# Tuning a nanobody against an Acidiferrobacter phosphatase

The target is a protein-tyrosine-phosphatase from Acidiferrobacter.

Target sequence: MYKRRARLAFASSSPALAERAARIALARGADWVEACSCPAGAVPSACDLLVTLDRAALEACPHLPPGCRHAHWPLSTSPTDADIVSRVDGLVGGMRLLARLDGSEAPGGTCRA

Starting nanobody, numbered sequentially rather than by an antibody scheme: EVQLLESGGGEVQPGGSLRLSCAASGFTFSDYIMSWYRQAPGKQREWVSYISKDGITEYAESVKGRFTISRDNAKNTLYLQMSSLRAEDTAVYYCAKDKNKNTLMINDPKGNVWGQGTLVTVKP

The two are predicted to dock like this:
Amino acid sequence: MYKRRARLAFASSSPALAERAARIALARGADWVEACSCPAGAVPSACDLLVTLDRAALEACPHLPPGCRHAHWPLSTSPTDADIVSRVDGLVGGMRLLARLDGSEAPGGTCRA
Amino acid sequence: EVQLLESGGGEVQPGGSLRLSCAASGFTFSDYIMSWYRQAPGKQREWVSYISKDGITEYAESVKGRFTISRDNAKNTLYLQMSSLRAEDTAVYYCAKDKNKNTLMINDPKGNVWGQGTLVTVKP
Repeated sequence: MYKRRARLAFASSSPALAERAARIALARGADWVEACSCPAGAVPSACDLLVTLDRAALEACPHLPPGCRHAHWPLSTSPTDADIVSRVDGLVGGMRLLARLDGSEAPGGTCRA
Repeated sequence: EVQLLESGGGEVQPGGSLRLSCAASGFTFSDYIMSWYRQAPGKQREWVSYISKDGITEYAESVKGRFTISRDNAKNTLYLQMSSLRAEDTAVYYCAKDKNKNTLMINDPKGNVWGQGTLVTVKP
């Protein structure tokens, strides 16, 4: 199996915050991740990691699709771009490191687990 | 090296209160998000509450308004004050340290260091 980009969803009661987090994730890690925004209480059907950005999203978090992980960022009420960038870089950096360890895989060989 | 030791569990009647403690050692306690989880017999472990290094707290909906998380960084101790306890609160309660300082992995137990757990039983 090819190793595909990880599908991230950013959930918030603030659509602007969720969209901002998704845009930053794409700008910093487009080779490794797909990113979208969603409202609190929602998750895309195809999702590898749901990231909740505020209390409302954390409390409303739905049952997740099989294999979807749930991360939460305890952000202030007015997070800076630097706060979001540092967390995004941590997520993407972990994914890039794992892909490098699997870097001998040509298209078509990725274990799905 | 990293150790988390829970205490304060026991039997209590519905509507009662308990205070759980978690003594931490082997890391700079004040730098980390600390969490409580619980696991009822035959159920998956579920997140209960967290407290960030900056004192931001959140609670699972099932315990909001009844449980209060706190920390004492001078004593390297995490607390959970439980009140208005119900039968469905019966579980082993675990203190958890996330390996990340600013991201909490809610349903990824491989990334956490866990204590041994302390049993809370709410009996009618």

All structures and binding outcomes here are computational predictions, and none has been measured.

## CDR3 and the target strand

Q: Round 1 concerns the nanobody's Asn102, in CDR3, which rests against target Arg87 and hydrogen-bonds to it through its own backbone. Would swapping the starting design, our reference, for p.Asn102Tyr improve predicted binding?

A: No, it's a lateral change, and the reference stays. Tyr102 still leans on target Arg87 but loses the hydrogen bond, while binder Ile56 picks up target Leu75. The position seems to have room for a ring.

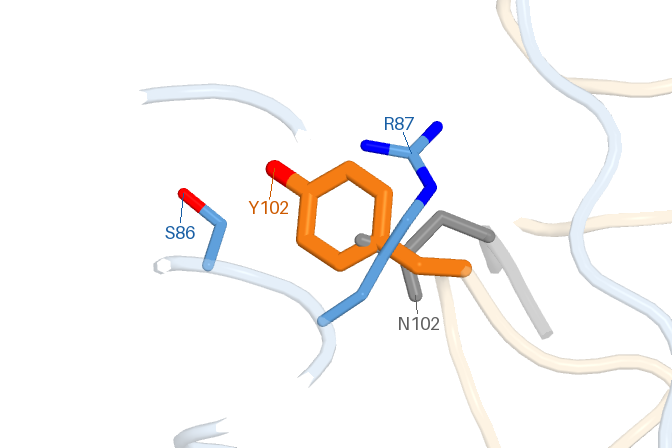
The p.Asn102Tyr substitution beside target Ser86 and Arg87, with the old side chain gray, the new one orange and target residues blue. These views use one predicted model apiece and draw its polar contacts as dashes; the text counts only contacts that most of the models share.

Q: In round 2, CDR2's Ile56 touches target Pro74. CDR3's Ile106 nestles against target Leu58, His70 and His72, and its neighbor Asn107 hydrogen-bonds to the target backbone at Cys68 and His70. What happens to binding with p.Ile56Tyr + p.Ile106Asn + p.Asn107Tyr?

A: Predicted binding gets weaker, and the variant cannot be placed reliably. Lost nonpolar packing at 106 or lost hydrogen bonds at 107 could be responsible.

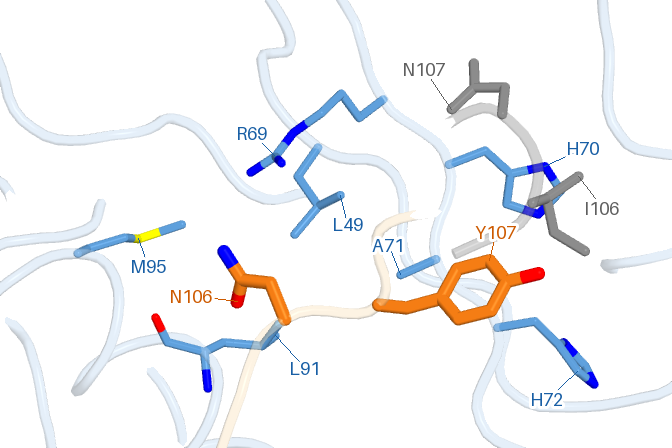
The p.Ile106Asn + p.Asn107Tyr substitutions laid onto the reference pose, near target Arg69, His70 and His72.

Q: Round 3 takes CDR1's Ile33, which meets target Pro74, and CDR3's Met105, which lies against target Arg69 and Ala71. Does p.Ile33Val + p.Met105Lys weaken or strengthen binding?

A: It weakens predicted binding and leaves the pose uncertain. Lysine may be repelled by target Arg69, and the shorter valine may cover the proline less well.

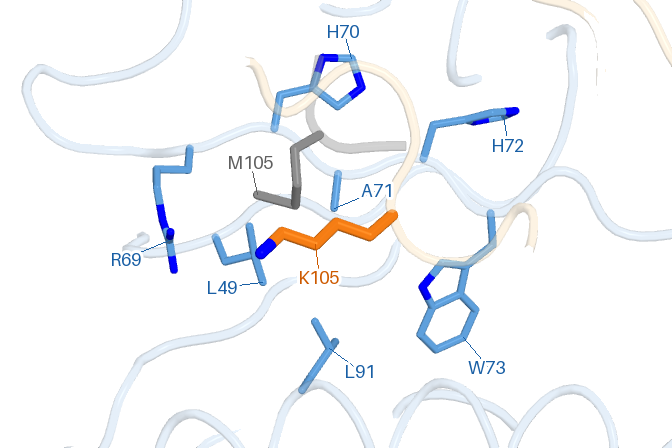
The p.Met105Lys substitution overlaid on the reference pose, with target Arg69, Ala71 and Trp73.

Q: Round 4 isolates binder Asn107, with its hydrogen bonds to the backbone of target Cys68 and His70. Should p.Asn107Thr be considered a downgrade from the reference?

A: Yes, a predicted downgrade, with no dependable pose. Threonine is also polar, but its short, branched side chain probably cannot reach the backbone as the amide does.

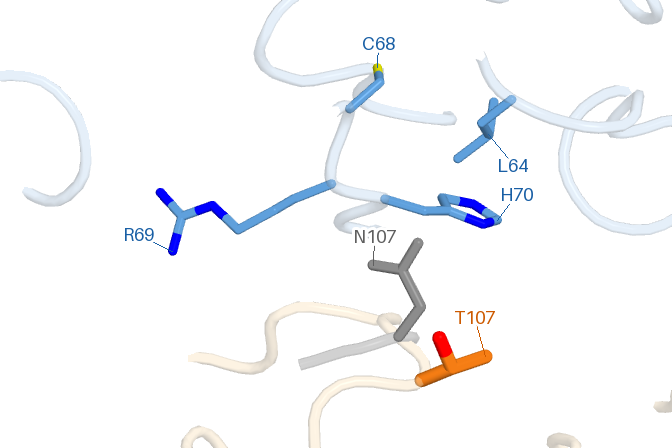
The p.Asn107Thr substitution on the reference pose, beside target Cys68, Arg69 and His70.

Q: In round 5, CDR3's Thr103 sits against target Trp73 and hydrogen-bonds to it. Quick check on p.Thr103Val: gain, loss, or wash?

A: A computed loss, and the binding geometry is unresolved. Valine has nearly the shape of threonine but no hydroxyl, which suggests that the hydrogen bond matters.

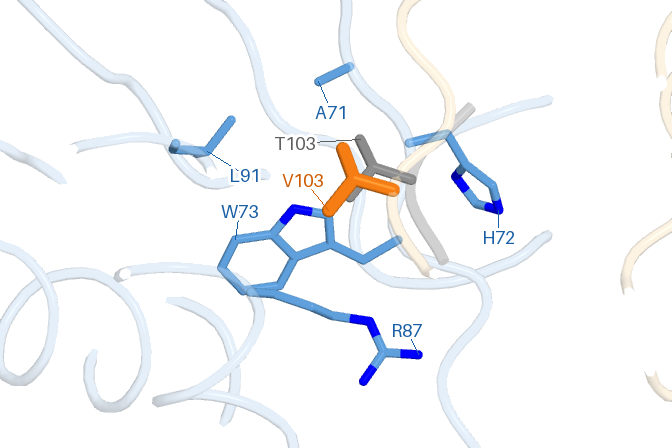
The p.Thr103Val substitution with target Trp73 and Arg87.

## CDR2, CDR3 and the surface around target Pro74

Q: Round 6 involves CDR2's Ser52, against target Pro74, and Tyr59, which grazes target Glu59. CDR3's Leu104 pairs backbone to backbone with target His72. Would moving to p.Ser52Phe + p.Tyr59His + p.Leu104Tyr improve our design?

A: No, it's a predicted setback, without a trustworthy pose. The larger aromatic side chains at 52 and 104 may crowd the interface, though no single substitution can be blamed.

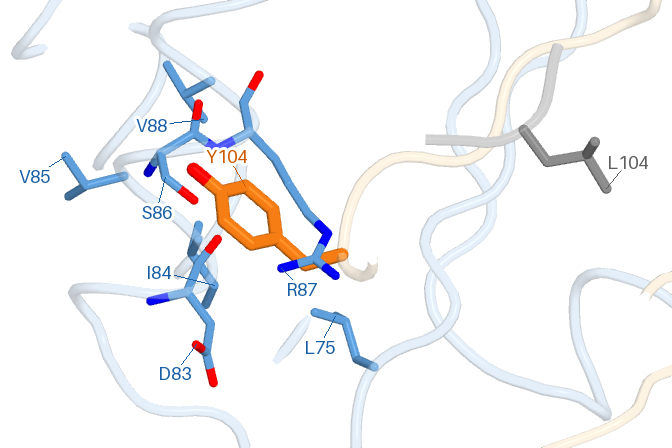
The p.Leu104Tyr substitution laid onto the reference pose, near target Leu75, Ile84 and Arg87.

Q: In round 7, binder Ser52 still touches target Pro74, and binder Asn102 meets target Arg87. What happens if we go with p.Ser52Met + p.Asn102Asp?

A: Predicted binding improves, and this becomes the reference. Both new residues keep their predecessors' contacts. Binder Glu61 gains a salt bridge to target Arg55, and binder Leu104 settles against target His72. Binder Glu58 loses contact with target Leu58, but it and binder Glu61 escape the like charge of target Glu59. Better charge matching, including an acid near target Arg87, plausibly explains the pair's benefit.

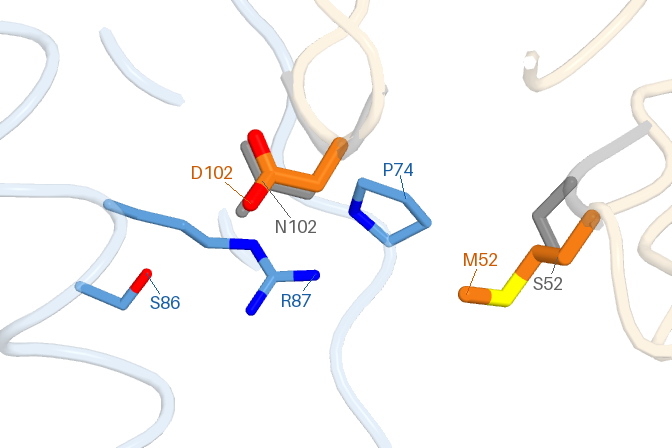
The p.Ser52Met + p.Asn102Asp substitutions with target Pro74, Ser86 and Arg87.

Q: In round 8, binder Tyr59 brushes target Arg55 and Glu59, binder Thr103 bonds to target Trp73, and binder Ile106 covers target Leu58, His70 and His72. Does p.Tyr59Glu + p.Thr103Leu + p.Ile106Thr weaken or strengthen binding?

A: It weakens predicted binding sharply, and no clear pose emerges. Removing the hydroxyl at 103 while making 106 smaller and more polar probably mismatches both sites.

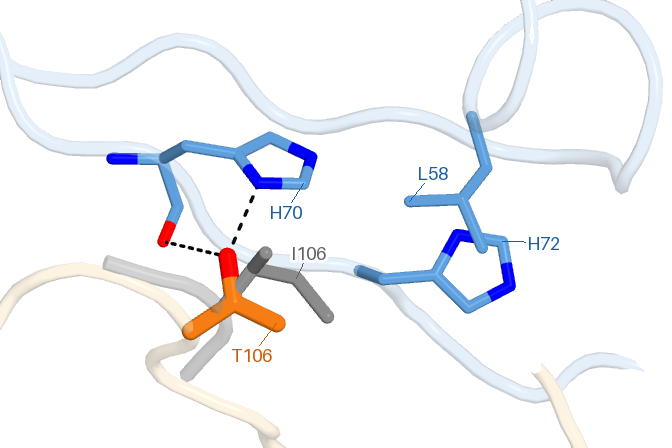
The p.Ile106Thr substitution among target Leu58, His70 and His72.

Q: Round 9 changes CDR2's Tyr50 and Met52, which both touch target Pro74, the tyrosine also meeting target His72. It also changes binder Met105, against target Arg69 and Ala71. Is p.Tyr50Trp + p.Met52Phe + p.Met105Thr a downgrade?

A: Yes, a large predicted downgrade, with the placement in doubt. Bigger rings may not fit around the proline, and threonine lacks methionine's reach.

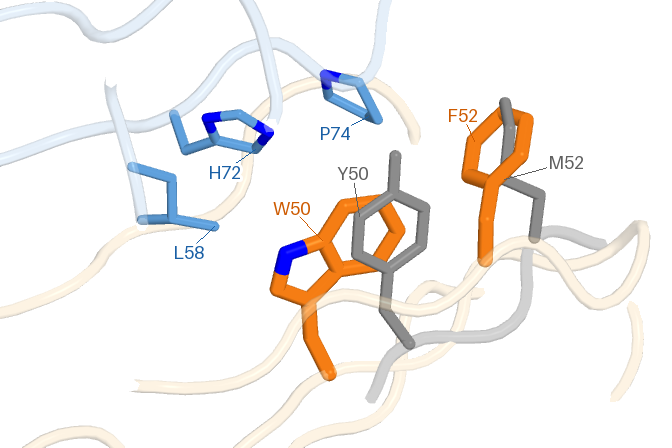
The p.Tyr50Trp + p.Met52Phe substitutions near target Leu58, His72 and Pro74.

Q: For round 10, binder Tyr50 lies on target His72 and Pro74, binder Asp102 on target Arg87, and binder Ile106 on target Leu58, His70 and His72. Is p.Tyr50His + p.Asp102Trp + p.Ile106Val a gain, loss, or wash?

A: A heavy predicted loss, with no reliable structure to explain it. Shrinking two side chains around target His72 may loosen the packing, and tryptophan gives up the charge facing the arginine.

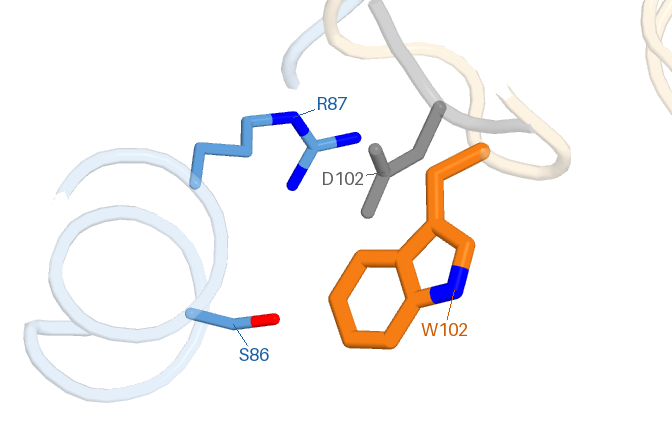
The p.Asp102Trp substitution overlaid on the reference pose, beside target Ser86 and Arg87.

## The flanks of CDR3

Q: In round 11, binder Met52 touches target Pro74, while CDR3's Asp98 and Lys99 have no lasting target contact. Would swapping the reference for p.Met52Ser + p.Asp98Ser + p.Lys99Leu improve binding?

A: Yes, a large predicted improvement, and all three substitutions are carried forward. The restored Ser52 still meets the proline, and binder Ser98 and Leu99 make no consistent contact. Binder Lys64 regains a salt bridge to target Glu59, most contact changes from round 7 reverse, and binder Asp102 loses its backbone hydrogen bond. These contacts don't explain so large a gain; an effect on the shape of CDR3 is one possibility.

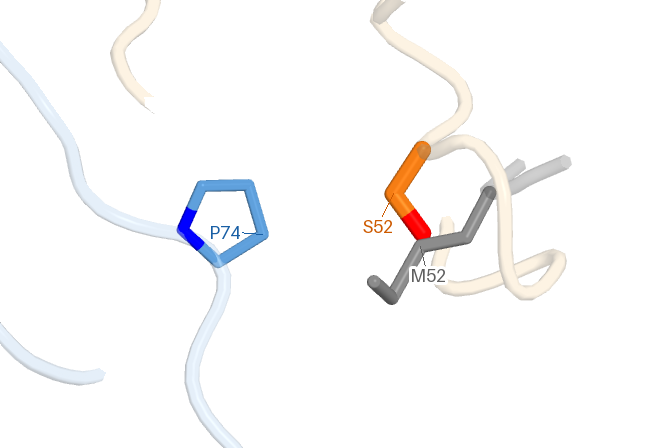
The p.Met52Ser substitution next to target Pro74.

Q: Round 12 turns to CDR3's Asn112, which has no regular partner on the target. What happens to binding with p.Asn112His?

A: It is predicted to improve, and His112 joins the reference. The histidine has no regular partner either, so the contacts offer no explanation.

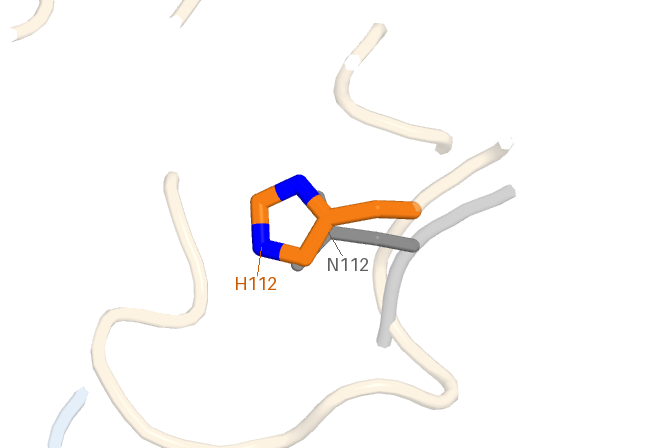
The p.Asn112His substitution, with no target residue close enough to draw.

## CDR3 from position 102 to its base

Q: Entering round 13, binder Asp102 and Asp108 form salt bridges with target Arg87 and Arg69 respectively, and binder Asn107 bonds to the backbone of target His70. Does p.Asp102Gly + p.Asn107Gln + p.Asp108Ile weaken or strengthen binding?

A: It greatly weakens modelled binding, and the pose shifts. Gln107 keeps the bond to target His70, but Gly102 and Ile108 hold the arginines only through backbone hydrogen bonds, and binder Met105 leaves target Ala71. Losing both salt bridges is the likeliest cause.

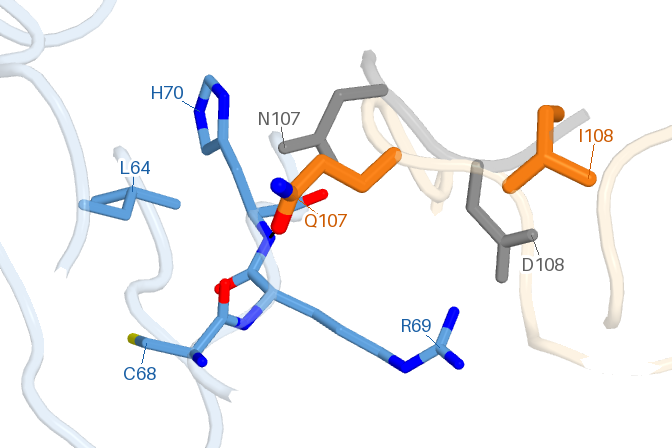
The p.Asn107Gln + p.Asp108Ile substitutions beside target Cys68, Arg69 and His70.

Q: In round 14, binder Thr103 bonds to target Trp73, while binder Leu104 and Ile106 pair their backbones with target His72 and His70. Should p.Thr103Ile + p.Leu104Lys + p.Ile106His count as a downgrade?

A: Yes, a severe one in the prediction, with no settled pose. Backbone pairing needs side chains that fit around it, and these substitutions probably disturb both the hydroxyl bond at 103 and the nonpolar packing at 106.

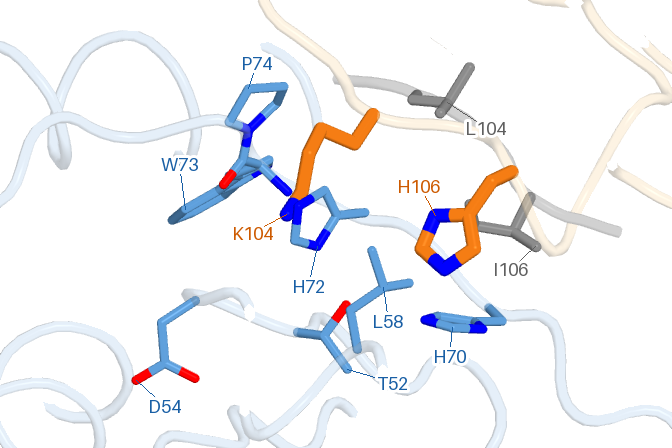
The p.Leu104Lys + p.Ile106His substitutions on the reference pose, near target Leu58, His70 and His72.

Q: Round 15 changes only binder Leu104, whose backbone bonds to target His72. Quick check on p.Leu104Ile: gain, loss, or wash?

A: A predicted wash, so leucine stays. Ile104 keeps the backbone bond and adds packing against the same histidine. A residue that works mainly through its backbone can apparently accept a similar side chain.

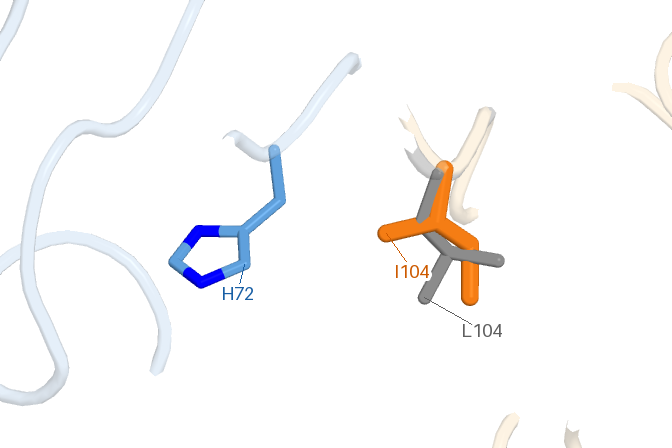
The p.Leu104Ile substitution with target His72.

Q: In round 16, binder Asp102 pairs its charge with target Arg87, and binder Met105 rests on target Arg69 and Ala71. Would p.Asp102Val + p.Met105Thr improve on the reference?

A: No, it's a major predicted setback, and the variant has no convincing placement. Valine cannot form the salt bridge, and threonine may be too short to cover the strand. Either could contribute.

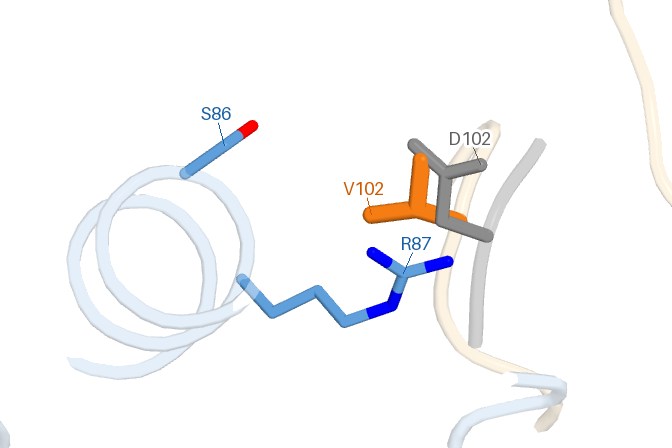
The p.Asp102Val substitution near target Ser86 and Arg87.

Q: Round 17 revisits binder Thr103 and Leu104, hydrogen-bonded to target Trp73 and His72 respectively. What happens if we go with p.Thr103Val + p.Leu104Ile?

A: Computed binding gets weaker. Val103 touches target Trp73 and Arg87 but lacks the hydrogen bond, Ile104 behaves as before, and binder Asp102 gains a backbone bond to target Arg87. Since p.Leu104Ile alone is neutral, the missing hydroxyl is the probable cause, in agreement with round 5.

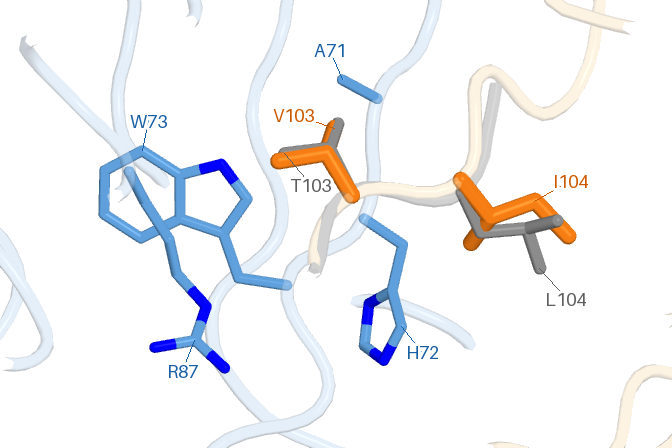
The p.Thr103Val + p.Leu104Ile substitutions with target His72, Trp73 and Arg87.

Q: In round 18, neither Lys110 nor His112 of CDR3 consistently touches the target. Does p.Lys110Gly + p.His112Phe weaken or strengthen binding?

A: It weakens predicted binding, and the reference stands. The new residues form no steady contacts that would explain this, though glycine might make the loop too flexible.

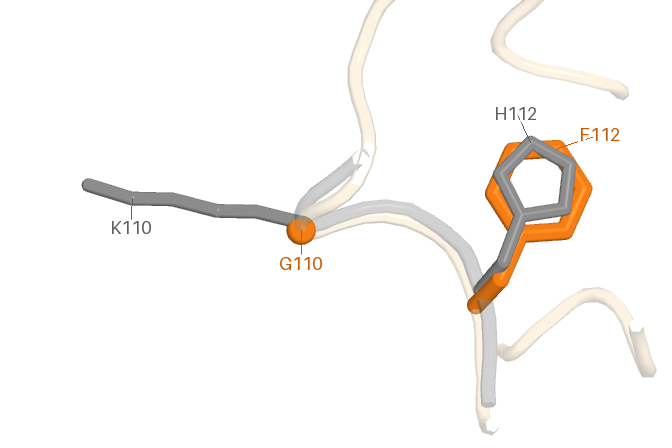
The p.Lys110Gly + p.His112Phe substitutions, with no target residue near enough to show.

## The interface as a whole

The best design is the reference from round 12, which carries p.Asp98Ser + p.Lys99Leu + p.Asn102Asp + p.Asn112His and is predicted to bind far better than the start.

Final nanobody: EVQLLESGGGEVQPGGSLRLSCAASGFTFSDYIMSWYRQAPGKQREWVSYISKDGITEYAESVKGRFTISRDNAKNTLYLQMSSLRAEDTAVYYCAKSLNKDTLMINDPKGHVWGQGTLVTVKP

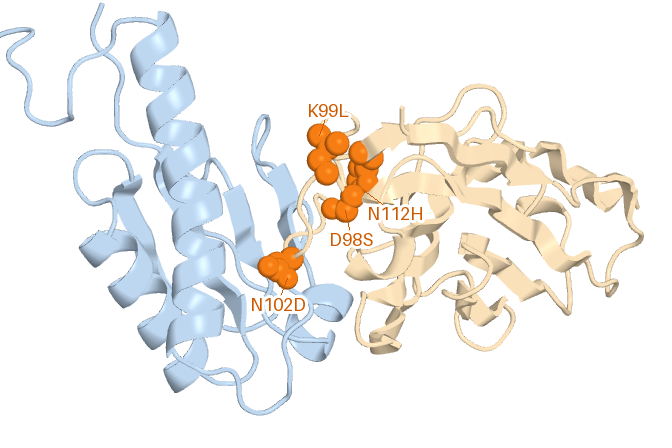
The final complex, with the target pale blue, the binder pale orange and side chains that differ from the start as orange spheres.

The predictions favor a CDR3 that runs along the target strand from Arg69 to Trp73, pairing its backbone through binder positions 104 and 106. Single substitutions support threonine's hydroxyl at 103 and asparagine's amide at 107, while 104 accepts leucine or isoleucine. Combined substitutions suggest, less directly, keeping a long nonpolar methionine at 105, isoleucine at 106, and acids at 102 and 108 facing target Arg87 and Arg69.

Beside this strand, the favored design surrounds target Pro74 with binder Ile33, Tyr50, Ser52 and Ile56, and pairs binder Glu58 and Lys64 with target Arg55 and Glu59. It also carries binder Ser98, Leu99 and His112, so positions outside the contact surface deserve attention too.

The predictions argue against a purely nonpolar side chain at binder position 103. They also disfavor combinations that add aromatic bulk around target Pro74, put smaller or polar residues at binder positions 105 and 106, or remove the acids facing the target's arginines.